# A nanobody against a Pandoraea head-tail adaptor protein

Target sequence: MEAIVSPAQQRVIDASITGLRSPSDRAVARGWPRAKQVAEFICRQKALAAFDGKLKGVDRVFLGTDDPNSLSLIRSDKLVGTGQARYDGGWRTFSFECLMDPKTAKVTKFLIAMQAVPSV

Starting nanobody: QVQLVESGGGLVQAGGSLRLSCAASGRIFSNQLMGWFRQAPGKEREFVAVVGFFGDFIDYAHSVKGRFTISRDNAKNTVYLQMNSLKPEDTAVYYCAVLRFGRGGDPKYYWGQGTQVTVSS

Predicted structure:
């Protein structure tokens, strides 16, 4: 189905894009799929805190991968996907659900599941 | 495939400046980091600097803070390293690096061929 954002979510996305310093960055962000815009401008800020007590030294979280289907927006209230967390000396792959209130554009819950470390 | 082309290395006297550039082919998403590493003779490759897609995440090795500035231009898929107040201990091959997350989510580093920086005393 087609990805749909709420009016409140669209306002947050638009404000976030306007706040980017360069015109080329703003144009790139406007061209992203809706799921990527929601991931970057709404969900990502709550993603870091989800690792408190679960993985030490997380300083950066990335939502989505090179797979164009790595992010799925389900109506206006849930983003699901995979991502990567940077932590002390390494990277940890995780899957997530970002639950949102469409009326406020606030993240109400961010759930993670960390994937097993590859055997190599 | 991602290809990285570094330029701007050379010989410079201590206290001087150089600006390195690294042009990346292909599309770079916000989930990628671009950065610089260096390797001096007989030493392991070490982190120098990294910048996030919008320039909002920047980190430096302690040894270069205040002297080096990383930046990127997403319209040109290019990352820059302005190196000021160069010291002989900055002598190394400087490698551009790009991090992508593959279809399964695994991080994959892409490296340039390196550019030599030599700082004479």
């Amino acid at each position: 189905m087609e990805a749909i954002v709420s009016p409140a979510q669209q306002r947050v996305i638009d404000a976030s894009i306007t706040g980017l310093r360069s015109p080329s960055d703003r144009a790139v962000a406007r061209g992203w799929p809706r799921a990527k815009q929601v991931a970057e401008f709404i969900c990502r800020q709550k993603a870091l805190a989800a690792f408190d007590g679960k993985l030490k030294g997380v300083d950066r979280v990335f939502l989505g991968t090179d797979d164009p289907n790595s992010l799925s927006l389900i109506r206006s209230d849930k983003l699901v996907g995979t991502g990567q967390a940077r932590y002390d000396g390494g990277w940890r792959t995780f899957s997530f659900e970002c639950l949102m209130d469409p009326k406020t554009a606030k993240v109400t819950k961010f759930l993670i599941a960390m994937q097993a470390v590859p055997s190599v | 495939q991602v290809q990285l082309v570094e330029s701007g290395g050379g010989l410079v006297q201590a206290g001087g400046s150089l600006r390195l550039s690294c042009a990346a082919s292909g599309r770079i998403f916000s989930n990628q980091l671009m950065g610089w590493f260096r390797q001096a003779p007989g030493k392991e490759r070490e982190f120098v600097a990294v910048v996030g897609f919008f320039g909002d995440f920047i980190d430096y090795a302690h040894s270069v803070k205040g002297r080096f500035t990383i930046s990127r231009d997403n319209a040109k898929n290019t990352v820059y390293l302005q190196m000021n107040s160069l010291k002989p201990e900055d002598t190394a091959v400087y490698y551009c690096a790009v991090l992508r997350f593959g279809r399964g989510g695994d991080p994959k580093y892409y490296w340039g061929q390196g550019t030599q920086v030599t700082v004479s005393s």

The site on this head-tail adaptor protein has three parts. A mostly helical patch around target Leu20, Val28 and Trp32 meets Phe53 and Phe54 in the nanobody's CDR2. A strand surface carrying target Arg60, Phe62, Arg86 and Trp91 meets side chains from all three CDRs, and the target loop from Gly64 to Asp67 lies against CDR1 and CDR3.

Numbering is sequential along each chain and follows no antibody scheme. All structures and binding effects described here come from computation rather than measurement. Each candidate is built on the current lead and compared with it, beginning with the starting nanobody.

## The strand surface and the acidic loop

The first candidate, Phe57→Trp/Arg103→Glu, leaves predicted binding about the same. In CDR2, binder Phe57 rests against target Arg60 and Arg86, and the larger tryptophan also reaches target Phe62 and Trp91. In CDR3, binder Arg103 forms a salt bridge with target Asp67, whereas glutamate lies against Asp66 and Asp67 with no such pairing. Added packing may offset the lost charge pair. The starting nanobody remains the current lead.

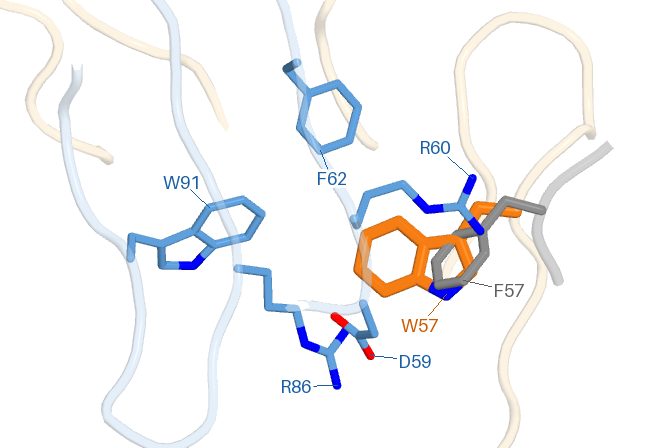
Phe57→Trp beside target Arg60, Phe62, Arg86 and Trp91, with the old side chain in gray, the new one in orange and target residues in blue. These views use one predicted model apiece and draw its polar contacts as dashes; a bond that most other predictions lack is treated as absent in the text.

With Leu99→Ile/Gly102→Asn, both in CDR3, predicted binding is weaker. In the current lead, binder Leu99 touches target Trp91, and the backbone of binder Gly102 hydrogen-bonds to target Thr65. The candidate cannot be placed reliably, so its contacts are unknown. Isoleucine branches closer to the backbone and asparagine is less flexible than glycine, so either could disturb the loop.

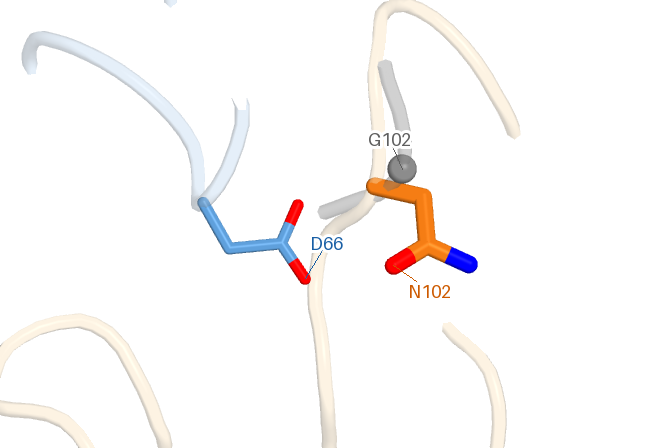
Gly102→Asn near target Asp66.

Leu99→Trp gives a large predicted loss. Again there is no dependable model of the complex to compare with the leucine's contact on target Trp91. Binder Leu33, Phe101 and Pro107 also gather around that ring, so a bulky indole may not fit. Both replacements tried at position 99 are consistent with a space that suits the shape of leucine.

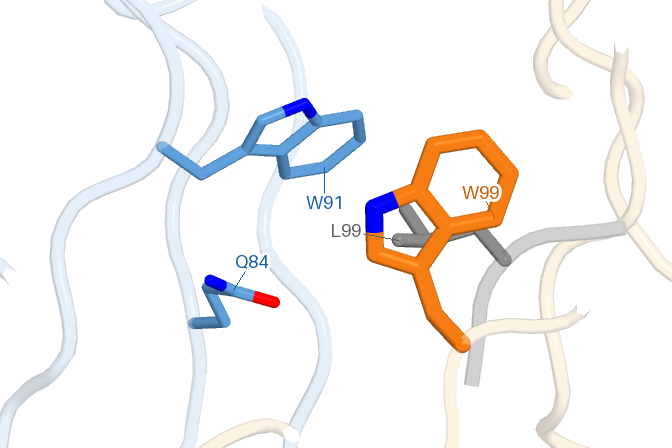
Leu99→Trp beside target Gln84 and Trp91.

Arg103→Glu alone is predicted to weaken binding. It removes the arginine that pairs with target Asp67 and brings a negative charge toward an acidic loop. That is a plausible cause, although the new arrangement is too uncertain to read. Since the same substitution is neutral alongside Phe57→Trp, the tryptophan probably compensates in the first candidate.

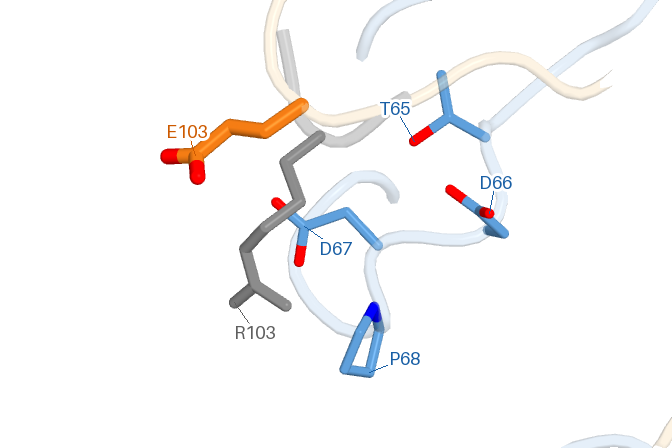
Arg103→Glu at the target loop from Thr65 to Pro68.

## CDR2 between the helical patch and the strands

Phe53→Leu brings a predicted gain and becomes the current lead. Binder Phe53 contacts target Val28 and Trp32. The smaller leucine keeps only Trp32, while its neighbour, binder Phe54, takes over Val28 and leaves target Phe41. Binder Leu33 also loses target Trp91, and binder Gly105 loses a backbone hydrogen bond to target Gln84. Less bulk at position 53 may let CDR2 settle better, but the contacts alone do not explain the gain.

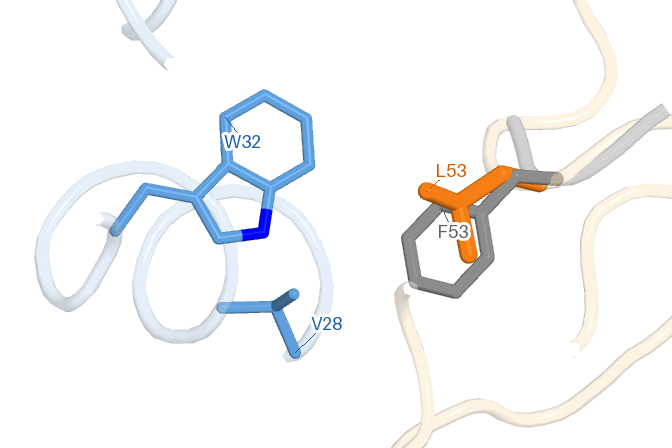
Phe53→Leu beside target Val28 and Trp32.

Gly52→Ser is predicted to strengthen binding and is carried forward. The glycine has no lasting contact with the target, and the serine only grazes target Arg60. Elsewhere, binder Leu33 regains target Trp91 and binder Asp59 forms a salt bridge with target Arg86. The effect therefore looks indirect: serine allows fewer backbone conformations and may steady CDR2 against the strands.

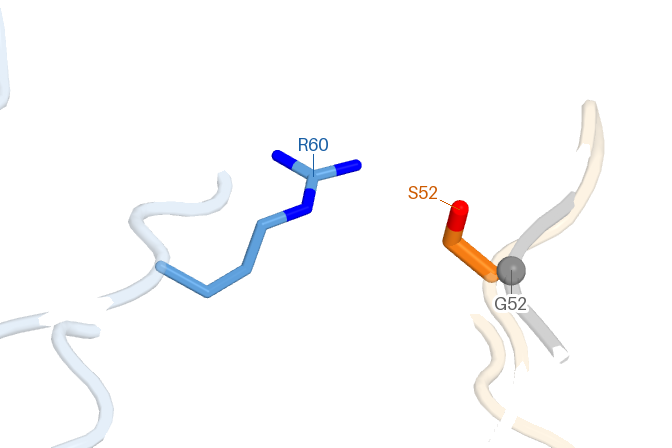
Gly52→Ser near target Arg60.

Phe57→Trp/Arg103→Glu, now on a nanobody carrying Ser52 and Leu53, makes predicted binding stronger, and both substitutions join the current lead. Binder Trp57 keeps the phenylalanine's contacts with target Asp59, Arg60 and Arg86 and adds Phe62. A broad indole suits this surface because it can lie against both arginine side chains and aromatic rings. Binder Asp56 gains a salt bridge to target Arg60, and binder Tyr109 a hydrogen bond to target Trp91.

Binder Glu103 still touches target Asp67, but like charges now replace the salt bridge, and binder Asn31 loses a hydrogen bond to the backbone of target Leu63. This candidate does not separate the two substitutions. It does show that a pair that is neutral in one background can help in another, perhaps because CDR2 now sits differently.

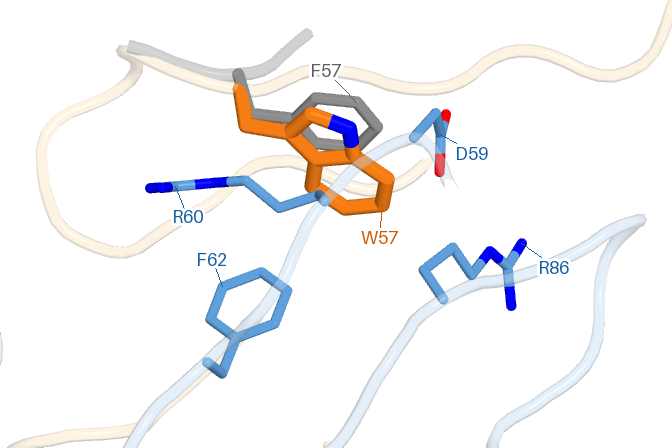
Phe57→Trp among target Asp59, Arg60, Phe62 and Arg86.

## CDR3 and CDR1 along the acidic loop

Arg100→Gly makes no appreciable difference to predicted binding, and the current lead keeps its arginine. The CDR3 salt bridge to target Asp66 gives way to a faint contact. Binder Phe101 gains a backbone hydrogen bond to that aspartate, binder Asn31 replaces Phe101 against target Phe62, and binder Ser30 leaves target Trp32. Either the salt bridge contributes little or the rearrangement makes up for it.

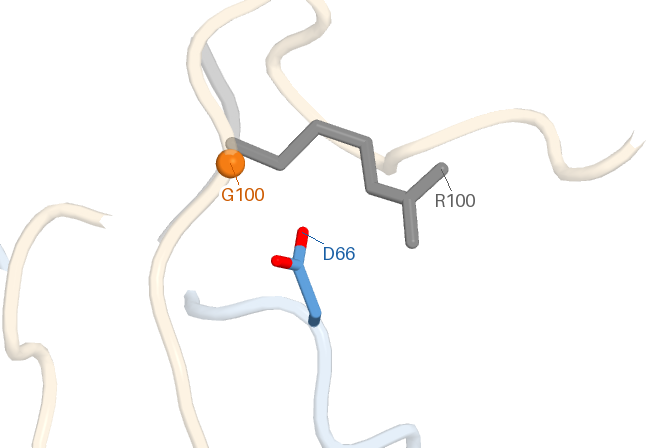
Arg100→Gly beside target Asp66.

For Asn31→Tyr in CDR1, predicted binding is much weaker. The asparagine hydrogen-bonds to target Lys36 and the backbone of Gly64, while tyrosine merely leans on Lys36. Binder Ser30, Glu103 and Tyr109 also lose contacts with target Trp32, Asp67 and Trp91, respectively. A large ring probably cannot fit where the short amide bonds, and so displaces other parts of the interface.

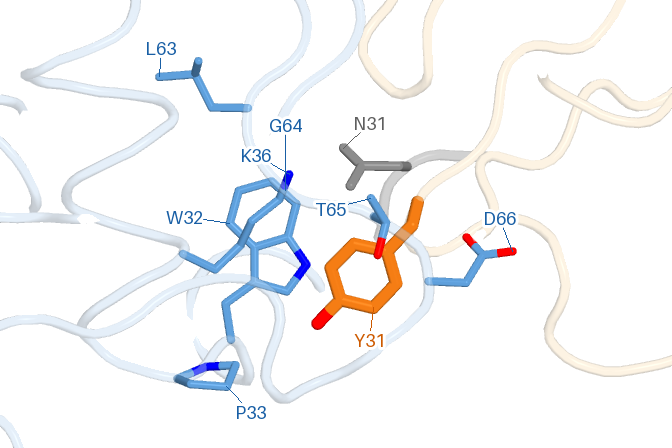
Asn31→Tyr near target Trp32, Lys36 and the stretch from Leu63 to Asp66.

Ser30→Arg produces a predicted loss. Like serine, the arginine touches target Trp32, and it adds packing against target Lys36 and hydrogen bonds to the backbone of Thr65, Asp66 and Asp67. These richer contacts do not account for the result. One possibility is that ordering a long, charged side chain and stripping away its water costs more than the bonds return.

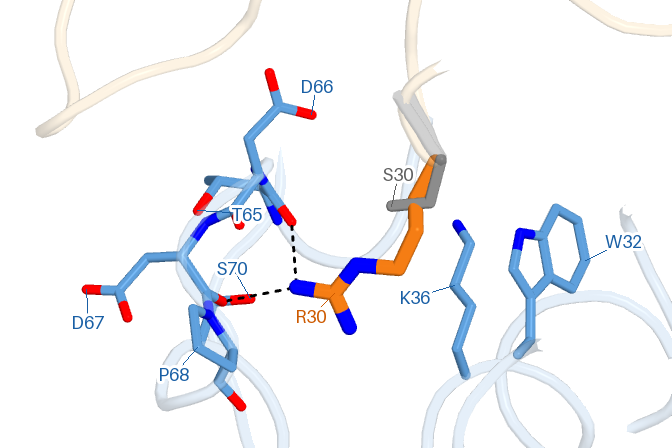
Ser30→Arg with target Trp32, Lys36, Thr65, Asp66 and Asp67.

## The CDR2 aromatics and the CDR3 charges

Phe54→Tyr is predicted to weaken binding greatly. In the current lead, binder Phe54 nestles among target Leu20, Asp25, Val28, Ala29 and Trp32. The tyrosine candidate yields no trustworthy bound structure. Its only addition is a hydroxyl, which suggests that this largely nonpolar pocket lacks either the room or a suitably placed hydrogen-bond partner for it.

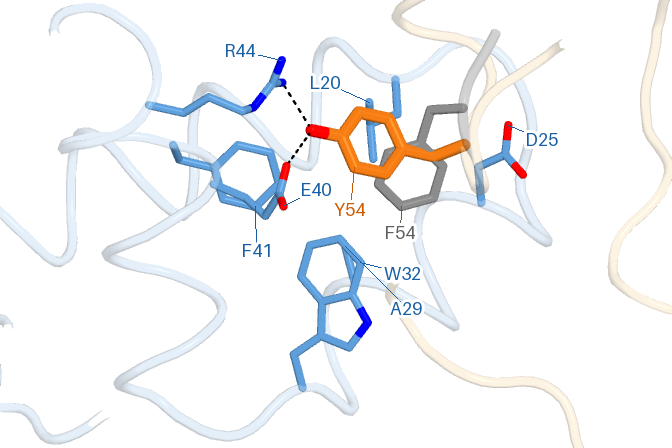
Phe54→Tyr among target residues including Leu20, Asp25, Ala29 and Trp32.

After Glu103→Ser, predicted binding is essentially unchanged, so glutamate stays. Serine removes the like charge beside target Asp67 and only brushes Thr65 and Asp67, while binder Asn31 gains a hydrogen bond to the backbone of target Thr65. Relief of repulsion may balance the lost packing. In this background, the glutamate does not appear to be needed.

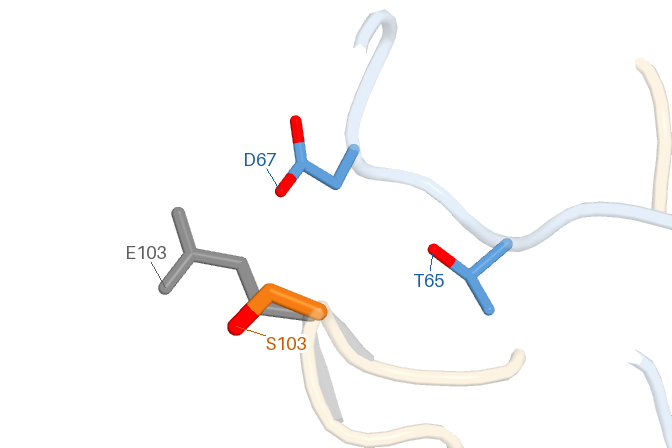
Glu103→Ser near target Thr65 and Asp67.

Leu53→Phe/Phe54→Met results in a large predicted loss. The restored binder Phe53 touches target Val28 as well as Trp32, but Met54 keeps only Leu20 and Trp32 of the target pocket. Binder Asn31 and Tyr109 lose their hydrogen bonds to target Lys36 and Trp91, and binder Phe101 leaves target Thr65. Flexible methionine may fill the pocket less well than a ring, though the candidate also undoes an earlier gain at position 53, so both substitutions may contribute.

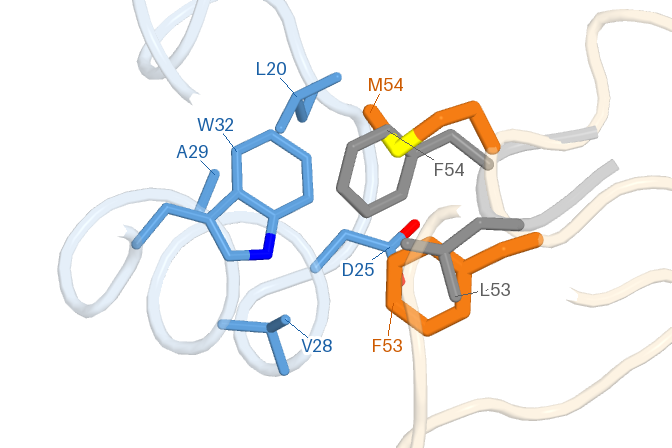
Leu53→Phe/Phe54→Met with target Leu20, Asp25, Val28, Ala29 and Trp32.

With the reversion Trp57→Phe, predicted binding is weaker. Phenylalanine still lies against target Asp59, Arg60 and Arg86 but falls short of Phe62, and the hydrogen bond from binder Tyr109 to target Trp91 disappears. This candidate isolates position 57 and supports the idea that the reach of tryptophan contributes to the earlier paired gain.

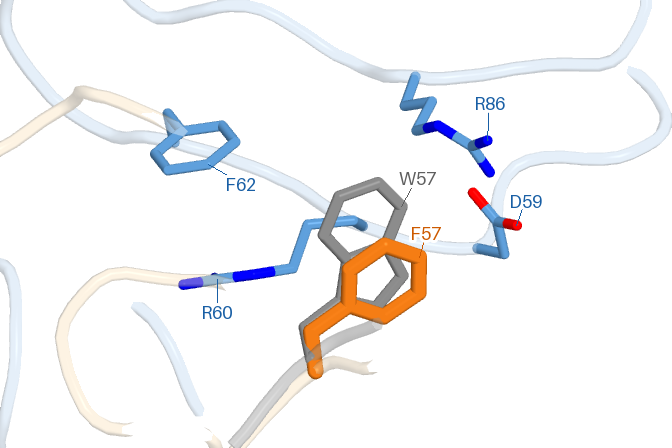
Trp57→Phe beside target Asp59, Arg60, Phe62 and Arg86.

Phe54→Glu/Glu103→Arg makes predicted binding far weaker. Binder Arg103 recovers its salt bridge with target Asp67. Binder Glu54 keeps only target Trp32 from the pocket, pairing with target Arg60 but also sitting against the like-charged Glu40. Binder Leu53, Phe101 and Tyr109 lose contacts with target Trp32, Phe62 and Trp91, respectively. The substitutions are not tested separately here, but the new salt bridges seem a poor exchange for a filled hydrophobic pocket.

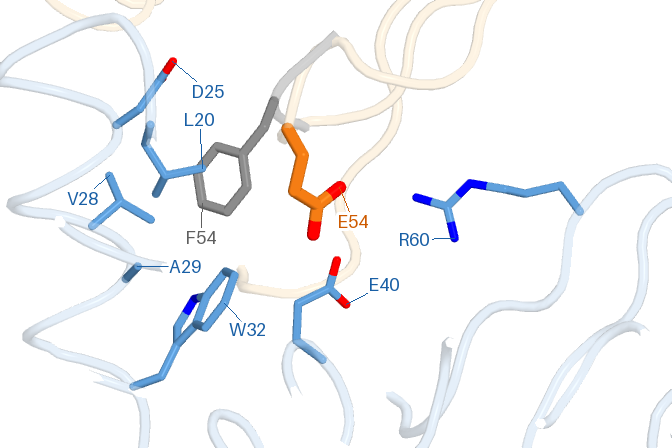
Phe54→Glu among target residues including Leu20, Val28, Trp32, Glu40 and Arg60.

Phe54→Tyr/Asp106→Gln gives a steep predicted loss. In the current lead, binder Asp106 in CDR3 only skims target Thr93, whereas Phe54 fills the pocket. No reliable placement emerges for the candidate. Because Phe54→Tyr alone causes a large predicted loss, it is probably sufficient here, and the effect of the glutamine is unknown.

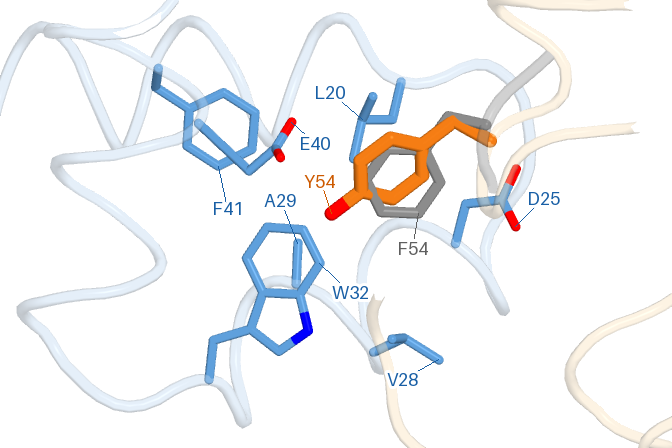
Phe54→Tyr with target residues including Leu20, Val28, Trp32 and Phe41.

## The whole interface

The best design carries Gly52→Ser/Phe53→Leu/Phe57→Trp/Arg103→Glu. Its predicted binding is much stronger than that of the starting nanobody, and its interface is modelled with confidence.

Final nanobody: QVQLVESGGGLVQAGGSLRLSCAASGRIFSNQLMGWFRQAPGKEREFVAVVSLFGDWIDYAHSVKGRFTISRDNAKNTVYLQMNSLKPEDTAVYYCAVLRFGEGGDPKYYWGQGTQVTVSS

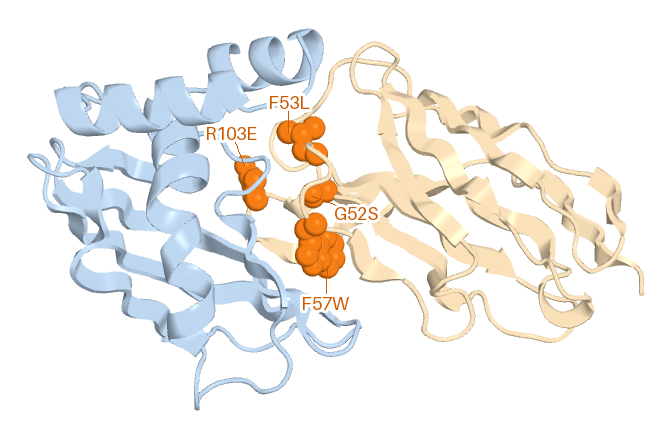
The final complex, with the target in pale blue, the nanobody in pale orange and the side chains that differ from the start as orange spheres.

At the helical patch, the predictions favor phenylalanine at binder position 54, in the pocket formed around target Leu20, Val28, Ala29 and Trp32. Beside it they prefer leucine to phenylalanine at 53 and serine to glycine at 52. On the strands, they favor tryptophan at binder position 57, spanning target Arg60, Phe62 and Arg86. In the final model, binder Asp56 and Asp59 pair with target arginines, while binder Leu33, Leu99, Phe101 and Pro107 provide nonpolar packing around target Trp91.

Along the acidic loop, the predictions favor a compact hydrogen-bonding residue such as asparagine at binder position 31. Charge pairing there seems less decisive: binder Arg100 can give way to glycine, and position 103 accepts glutamate or serine with the remodelled CDR2, although glutamate alone is a predicted loss in the starting nanobody. The predictions argue against large aromatics at binder positions 31 and 99, arginine at 30, and replacing Phe54, where even an added hydroxyl brings a large predicted loss.